Designing a helical minibinder against Kurthia YmcA

The site on YmcA, a cell fate regulator from Kurthia, posed a problem of mixed chemistry. Its helices presented aromatic and aliphatic patches among glutamates, lysines and glutamines, so a binder had to cover greasy surface without stranding the polar groups beside it. All structures here were computed, and each verdict on binding came from a prediction of the interface, not a measurement.

Target sequence: MSHTKEEVLAKARQIAQMMEETEEVEFFKRAEKQIDANGKVSEIIAQMKALQKQAVNLQHFGKKQALAEVEAKIEALESTLYAMPIVEEFQVVQQEVNELLQMVSQTIVQRVDETTK

Starting binder: QARRFLRTMLFLPWISDKSGGDDDDDVKEYVIRREMRKMAEEKGMSEEDAERIVRPARLYAAFARYLRRRRRRR

Predicted starting complex, target first:
Amino acid sequence: MSHTKEEVLAKARQIAQMMEETEEVEFFKRAEKQIDANGKVSEIIAQMKALQKQAVNLQHFGKKQALAEVEAKIEALESTLYAMPIVEEFQVVQQEVNELLQMVSQTIVQRVDETTK
Amino acid sequence: QARRFLRTMLFLPWISDKSGGDDDDDVKEYVIRREMRKMAEEKGMSEEDAERIVRPARLYAAFARYLRRRRRRR
């Protein structure tokens, strides 16, 4: 018989807590703290978020020329942000956690399949 | 190319969540759609390939929110 919804959710929480104790997740937490403390990153992100909100409004009202101008500004900020070593390092750490999550998720699916008769 | 798109799709949701989650879902959708549009126009990524990449990034985003939520409660 397949597992109940509550049993599956309880198992998922258990796995999430176990993953939280891994070296990969500990490394992610430290990297996130470092990038959160970076004032230059925070300034660029704040500017990007303001421009993204403007872009959504301009798109909604069909202001195509103004939208293109805002999107050019967003692209310039993105280029600056993605060139920063601290951002590059953080993205690598994000990828490592994502890879661990995909491996764990695949293992869960395999174990569910094995209980089928 | 797909690797760069995946890195962006992992990073952009983190940007949206960084300031305590005060962004609207419309902004998050705009950001994701803009990146998909760029990949389709510049790199020739199919819609199916884009979705294959976005699905794992959504799982990561949920887990990252879980970790951030636990830190707020300590």
């Amino acid at each position: 018989m397949s597992h109940t919804k509550e049993e599956v959710l309880a198992k998922a929480r258990q796995i999430a807590q176990m993953m939280e104790e891994t070296e990969e997740v500990e490394f992610f937490k430290r990297a996130e703290k470092q990038i959160d403390a970076n004032g230059k990153v925070s300034e660029i992100i704040a500017q990007m978020k303001a421009l993204q909100k403007q872009a959504v409004n301009l798109q909604h009202f069909g202001k195509k020329q103004a939208l293109a101008e805002v999107e050019a500004k967003i692209e310039a900020l993105e280029s600056t942000l993605y060139a920063m070593p601290i951002v590059e390092e953080f993205q690598v750490v994000q990828q490592e956690v994502n890879e661990l999550l995909q491996m764990v998720s695949q293992t869960i699916v395999q174990r569910v399949d094995e209980t089928t008769k | 190319q797909a690797r760069r798109f995946l890195r962006t799709m992992l990073f952009l949701p983190w940007i949206s969540d960084k300031s305590g989650g005060d962004d609207d879902d419309d902004v998050k959708e705009y950001v994701i759609r803009r990146e998909m549009r760029k990949m389709a126009e510049e790199k020739g990524m199919s819609e199916e390939d884009a979705e294959r990449i976005v699905r794992p990034a959504r799982l990561y985003a949920a887990f990252a929110r879980y970790l951030r939520r636990r830190r707020r409660r300590r």

The 74-residue binder met the target with three helices. Every swap was in the binder, and each variant was built on and compared with the current lead, initially this starting design.

Leu10→Met/Pro56→Phe was predicted to be severely deleterious and was dropped. Leu10 had rested against target Gln94, and Pro56 against target Gln102. The variant had no reliable docked arrangement, so neither swap could be singled out.

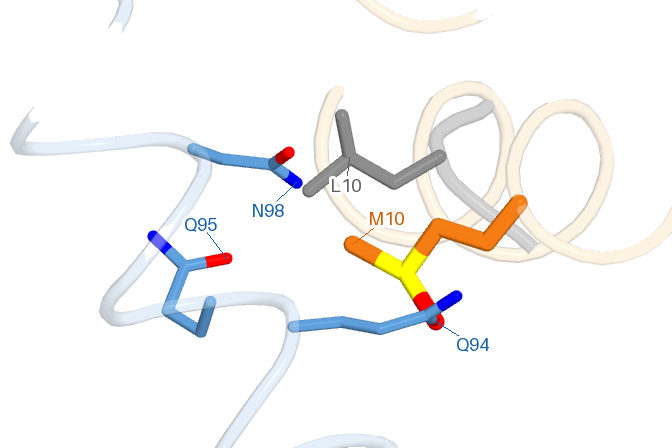
Leu10→Met near target Gln94, Gln95 and Asn98, with the old side chain gray, the new one orange and target residues blue. These views use one predicted model apiece and draw its polar contacts as dashes; the description keeps to bonds found in a majority of the models.

Thr8→Arg/Arg71→Ala gave stronger predicted binding and became the current lead. Thr8 had only grazed target Tyr82, whereas the longer arginine lay against it. Ala71 gave up a salt bridge to target Glu32, suggesting that this pairing was dispensable, though the swaps' contributions could not be separated.

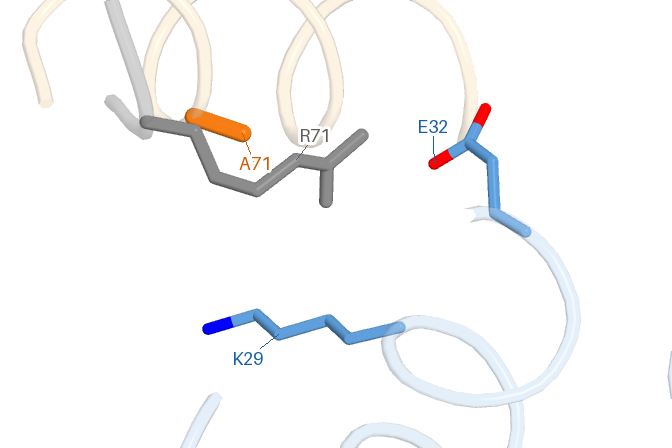
Arg71→Ala, with target Lys29 and Glu32.

Asp25→Glu/Tyr30→Trp was computed to be favorable and was carried forward. Glu25 preserved a salt bridge to target Lys5. In helix 2, Trp30 kept the tyrosine's contacts with target Ala55, Val56 and Glu71, reached Ile74, and hydrogen-bonded to Gln59 instead of Glu71. The larger ring plausibly covered this patch better, but was not tested alone.

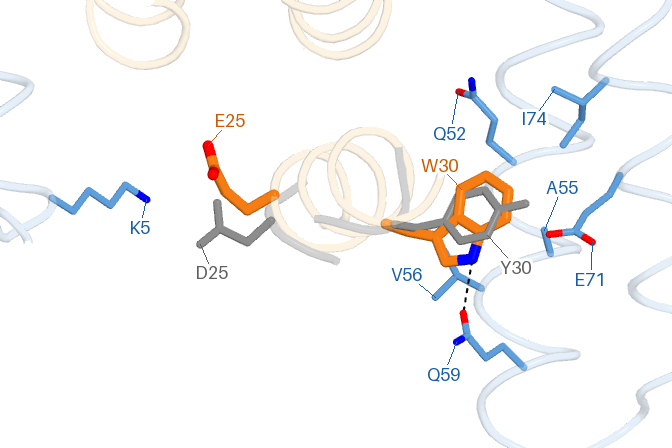
Tyr30→Trp and Asp25→Glu, with target Lys5, Val56, Gln59, Glu71 and Ile74.

Leu10→Ala/Ile15→Glu was a far poorer predicted binder and was discarded. Leu10 had spanned target Gln94, Gln95 and Asn98, while Ile15 had touched target Ile45 and Met48. No dependable pose emerged, perhaps because helix 1 lost nonpolar bulk while bringing a charge to a greasy patch.

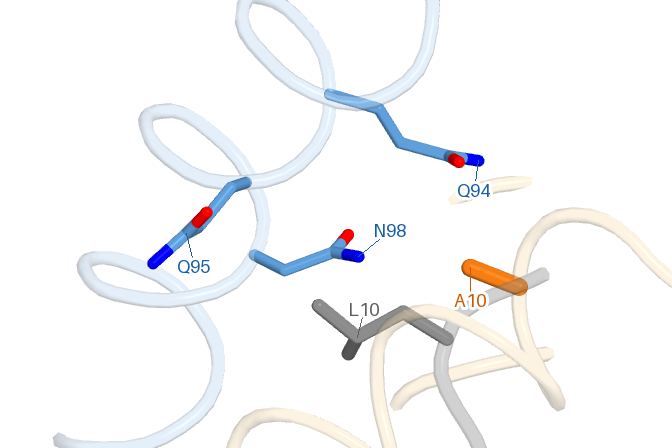
Leu10→Ala, with target Gln94, Gln95 and Asn98.

Ser16→Val was predicted to be beneficial and became the current lead. The serine had skimmed target Lys49 and Gln52, whereas Val16 hydrogen-bonded to Lys49 through its backbone. Since either residue offers that backbone, valine may have acted indirectly, by adjusting helix 1.

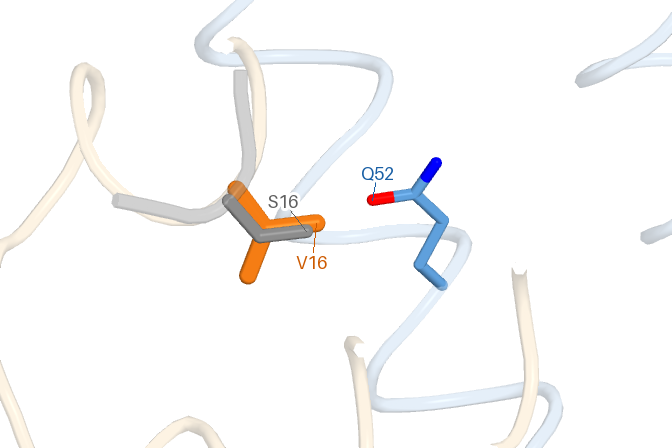
Ser16→Val beside target Gln52.

With Val54→Ile, predicted binding was weaker, and valine stayed. Neither side chain made lasting contact with the target. Binder Arg68 lost its salt bridge to target Asp36, but the contacts did not explain why.

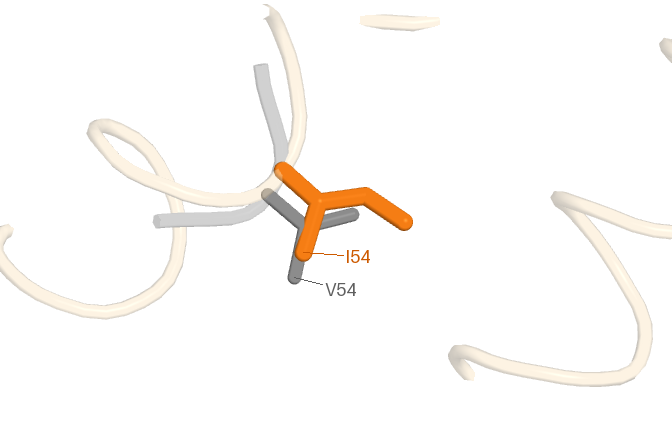
Val54→Ile, with no target residue near enough to draw.

Phe11→Thr/Pro56→Asn was predicted to be highly damaging and was rejected. Phe11 had nestled among target Leu81, Tyr82, Val87, Phe90, Gln91 and Gln94, of which threonine reached only Tyr82. Asn56 lost the proline's hold on target Gln102, and the binder shifted. Vacating the aromatic pocket was a likely, though unisolated, cause.

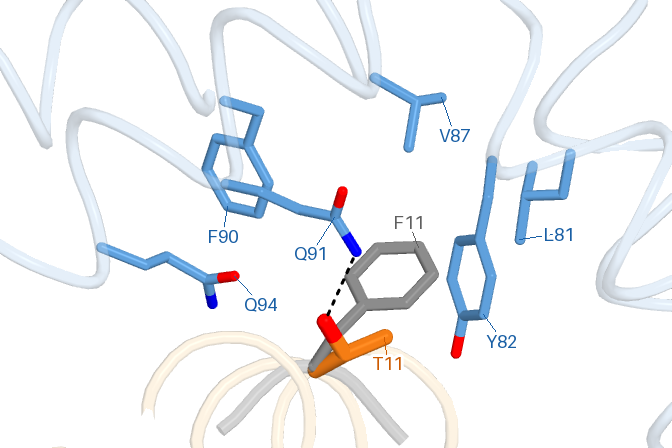
Phe11→Thr, with target Leu81, Tyr82, Val87 and Phe90.

Asp26→Glu was predicted to be neutral and was not adopted. Where aspartate had brushed target Val56, the longer glutamate leaned on it and hydrogen-bonded to target His60. These added contacts brought no evident gain.

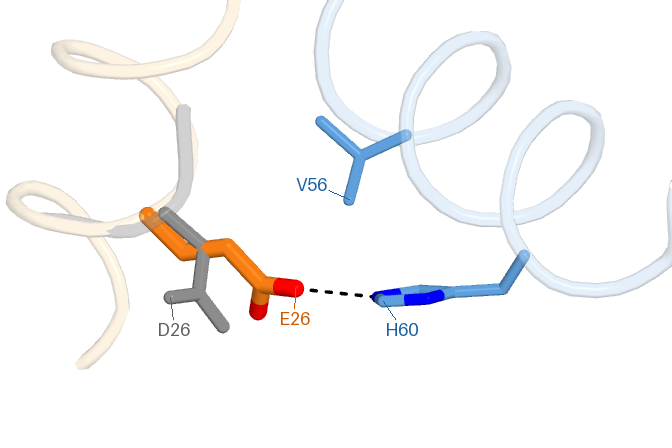
Asp26→Glu, with target Val56 and His60.

Leu12→Phe/Val27→Glu was computed to be very unfavorable, leaving the current lead unchanged. Leu12 had made only glancing contacts, while Phe12 pressed against target Glu78. Glu27 lay along target Gln52 and Lys53 as valine had, without forming a salt bridge. Binder Trp14 lost contact with target Glu32, but the contacts left the size of the decline unexplained.

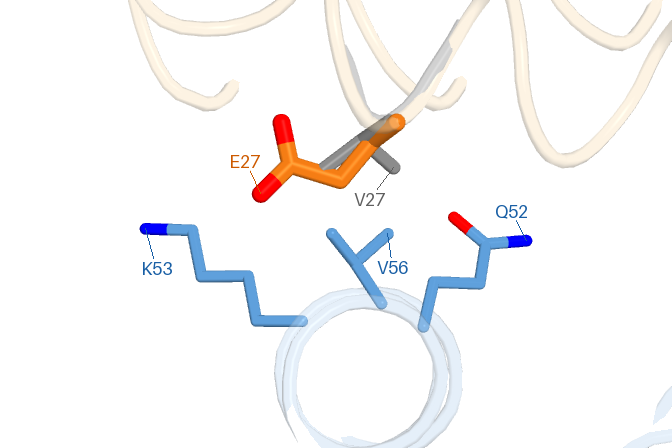
Val27→Glu, with target Gln52, Lys53 and Val56.

Ile15→Phe/Phe63→Arg made predicted binding much weaker and was abandoned. Phe15 still touched target Ile45 and Met48. In helix 3, however, Phe63 had covered a nonpolar patch including target Ala16, Met19, Val97 and Leu101. Arginine turned instead to target Glu20, and the binder moved. That salt bridge was probably poor compensation for the lost burial, although Phe15 may also have contributed.

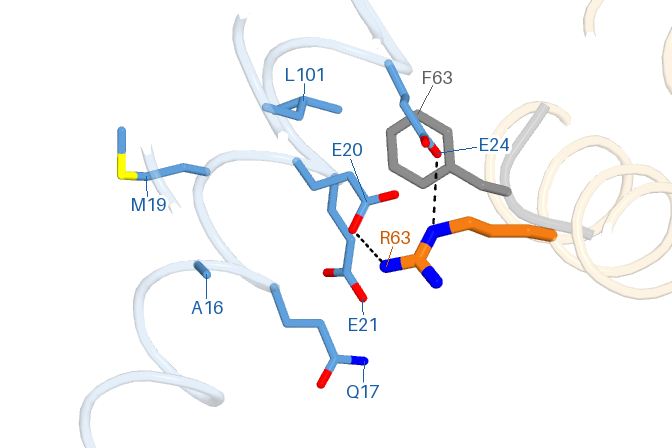
Phe63→Arg, with target Ala16, Met19, Glu20 and Leu101.

Phe11→His/Leu12→Asn was predicted to be strongly deleterious and was set aside. His11 traded the phenylalanine's pocket for backbone hydrogen bonds to target Tyr82 and Gln91, and Asn12 also bonded to Tyr82, which leucine had scarcely reached. The binder repositioned, and its Trp14 lost a hydrogen bond to target Glu32. As with threonine, a more polar residue at position 11 seemed unable to replace the buried ring.

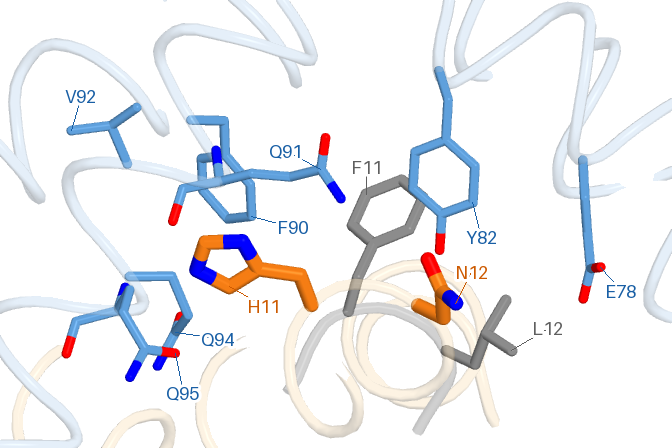
Phe11→His and Leu12→Asn, with target Tyr82, Phe90, Gln91 and Gln94.

Leu59→Asn was a poorer predicted binder, so leucine was retained. It had sat against target Leu101, which asparagine hardly reached, and binder Pro56 lost its backbone hydrogen bond to target Gln102. This lone swap suggested that helix 3 benefited from a nonpolar partner for target Leu101.

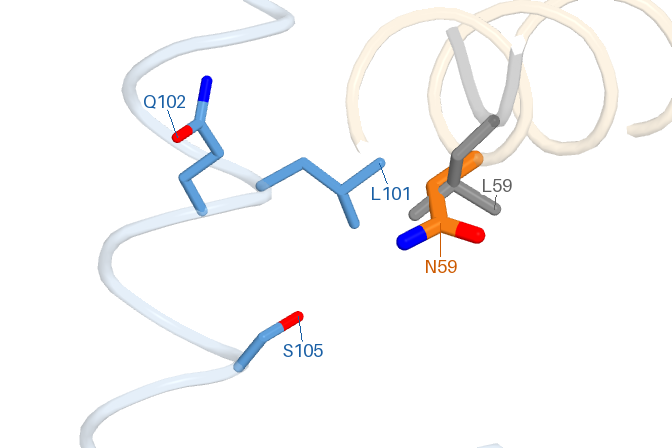
Leu59→Asn, with target Leu101, Gln102 and Ser105.

Arg8→Ile/Arg68→Gly was computed to be markedly unfavorable and was not kept. Ile8 lost the arginine's contact with target Tyr82, and Gly68 forfeited salt bridges to target Glu32 and Asp36. The binder settled differently, with its Arg72 taking up target Glu32. Lost charge pairing and glycine's weak helix propensity could both have mattered.

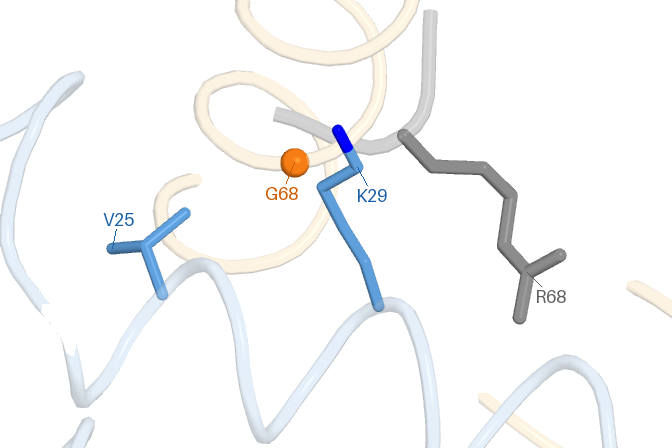
Arg68→Gly, with target Val25 and Lys29 and the old binder overlaid on the new pose.

For Val27→Gly/Leu67→Ala, predicted binding was far weaker, and the current lead stood. Val27 had touched target Gln52 and Lys53, and Leu67 had rested on target Glu20, Val25 and Phe28. The smaller replacements lost these contacts, presumably loosening helices 2 and 3 together.

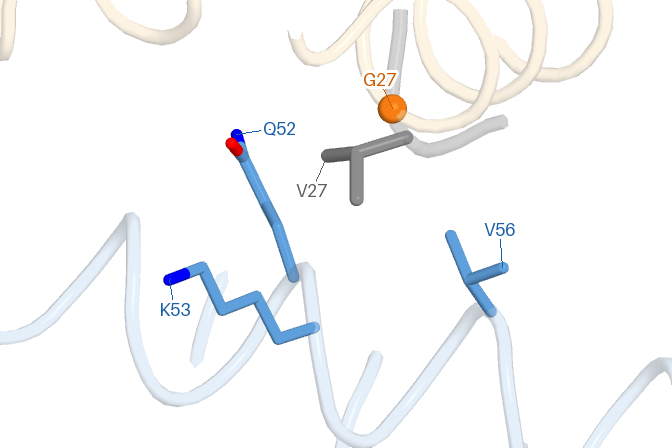
Val27→Gly, with target Gln52, Lys53 and Val56.

Ile15→Gln/Arg34→Asn was predicted to be very damaging and was discarded. Gln15 kept the isoleucine's contact with target Ile45 but lost Met48. Arg34 had formed salt bridges to target Glu71, Glu75 and Glu78, whereas the short, neutral asparagine only approached Glu71. Leaving that acidic cluster underserved probably accounted for some of the loss.

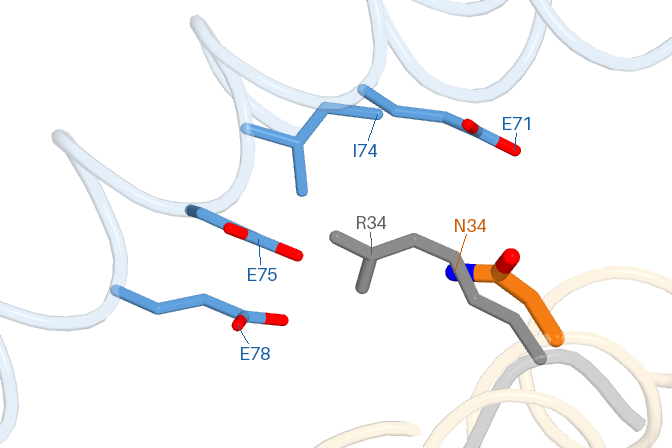
Arg34→Asn, with target Glu71, Glu75 and Glu78.

Ile15→Met/Lys18→Arg was predicted to be advantageous and was adopted. Met15 preserved the nonpolar contacts with target Ile45 and Met48. Arg18 kept the lysine's salt bridge to target Asp36 and contact with Ile45, adding hydrogen bonds to the Asp36 backbone and Ser42. The branched guanidinium offered a plausible explanation, though methionine could have shared the credit.

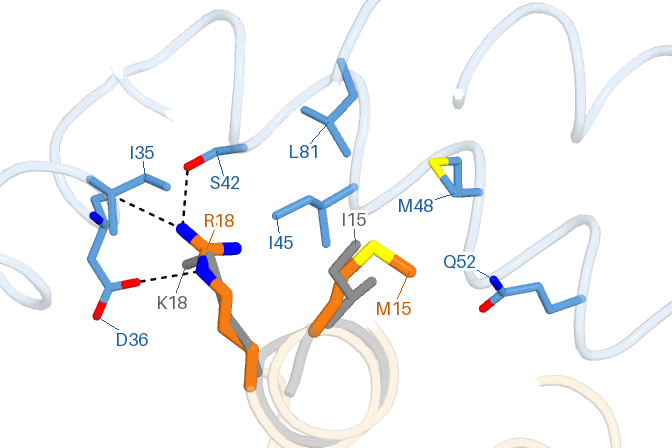
Lys18→Arg and Ile15→Met, with target Asp36, Ser42, Ile45 and Met48.

This design was the best overall, and a far better predicted binder than the start, with a confidently modelled interface. It carried Thr8→Arg/Ile15→Met/Ser16→Val/Lys18→Arg/Asp25→Glu/Tyr30→Trp/Arg71→Ala.

Final binder: QARRFLRRMLFLPWMVDRSGGDDDEDVKEWVIRREMRKMAEEKGMSEEDAERIVRPARLYAAFARYLRRRARRR

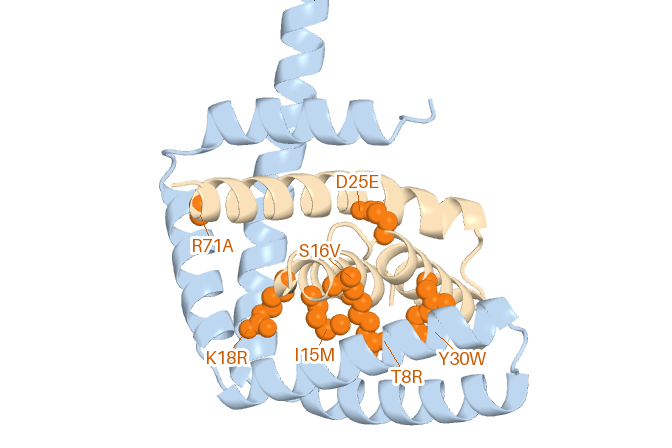
The final complex, with the target pale blue, the binder pale orange and side chains that differ from the start as orange spheres.

Overall, the predictions favored nonpolar anchors edged by long, charged side chains, although most evidence came from paired swaps. In binder helix 1, that meant phenylalanine at 11 for the pocket around target Phe90, leucine at 10, methionine at 15 and valine at 16, alongside the unvaried Trp14. Helix 2 was best served by valine at 27 and tryptophan at 30. Helix 3 favored Val54, Pro56, and hydrophobic Leu59, Phe63 and Leu67 facing the surface from target Leu101 to Phe28.

Arginine suited binder position 8 beside target Tyr82, positions 18 and 68 near target Asp36, and position 34 opposite the target's glutamate cluster. The predictions argued against shrinking the anchors, making them polar or removing these arginines, and new hydrogen bonds or salt bridges did not rescue variants that gave up a buried aromatic ring.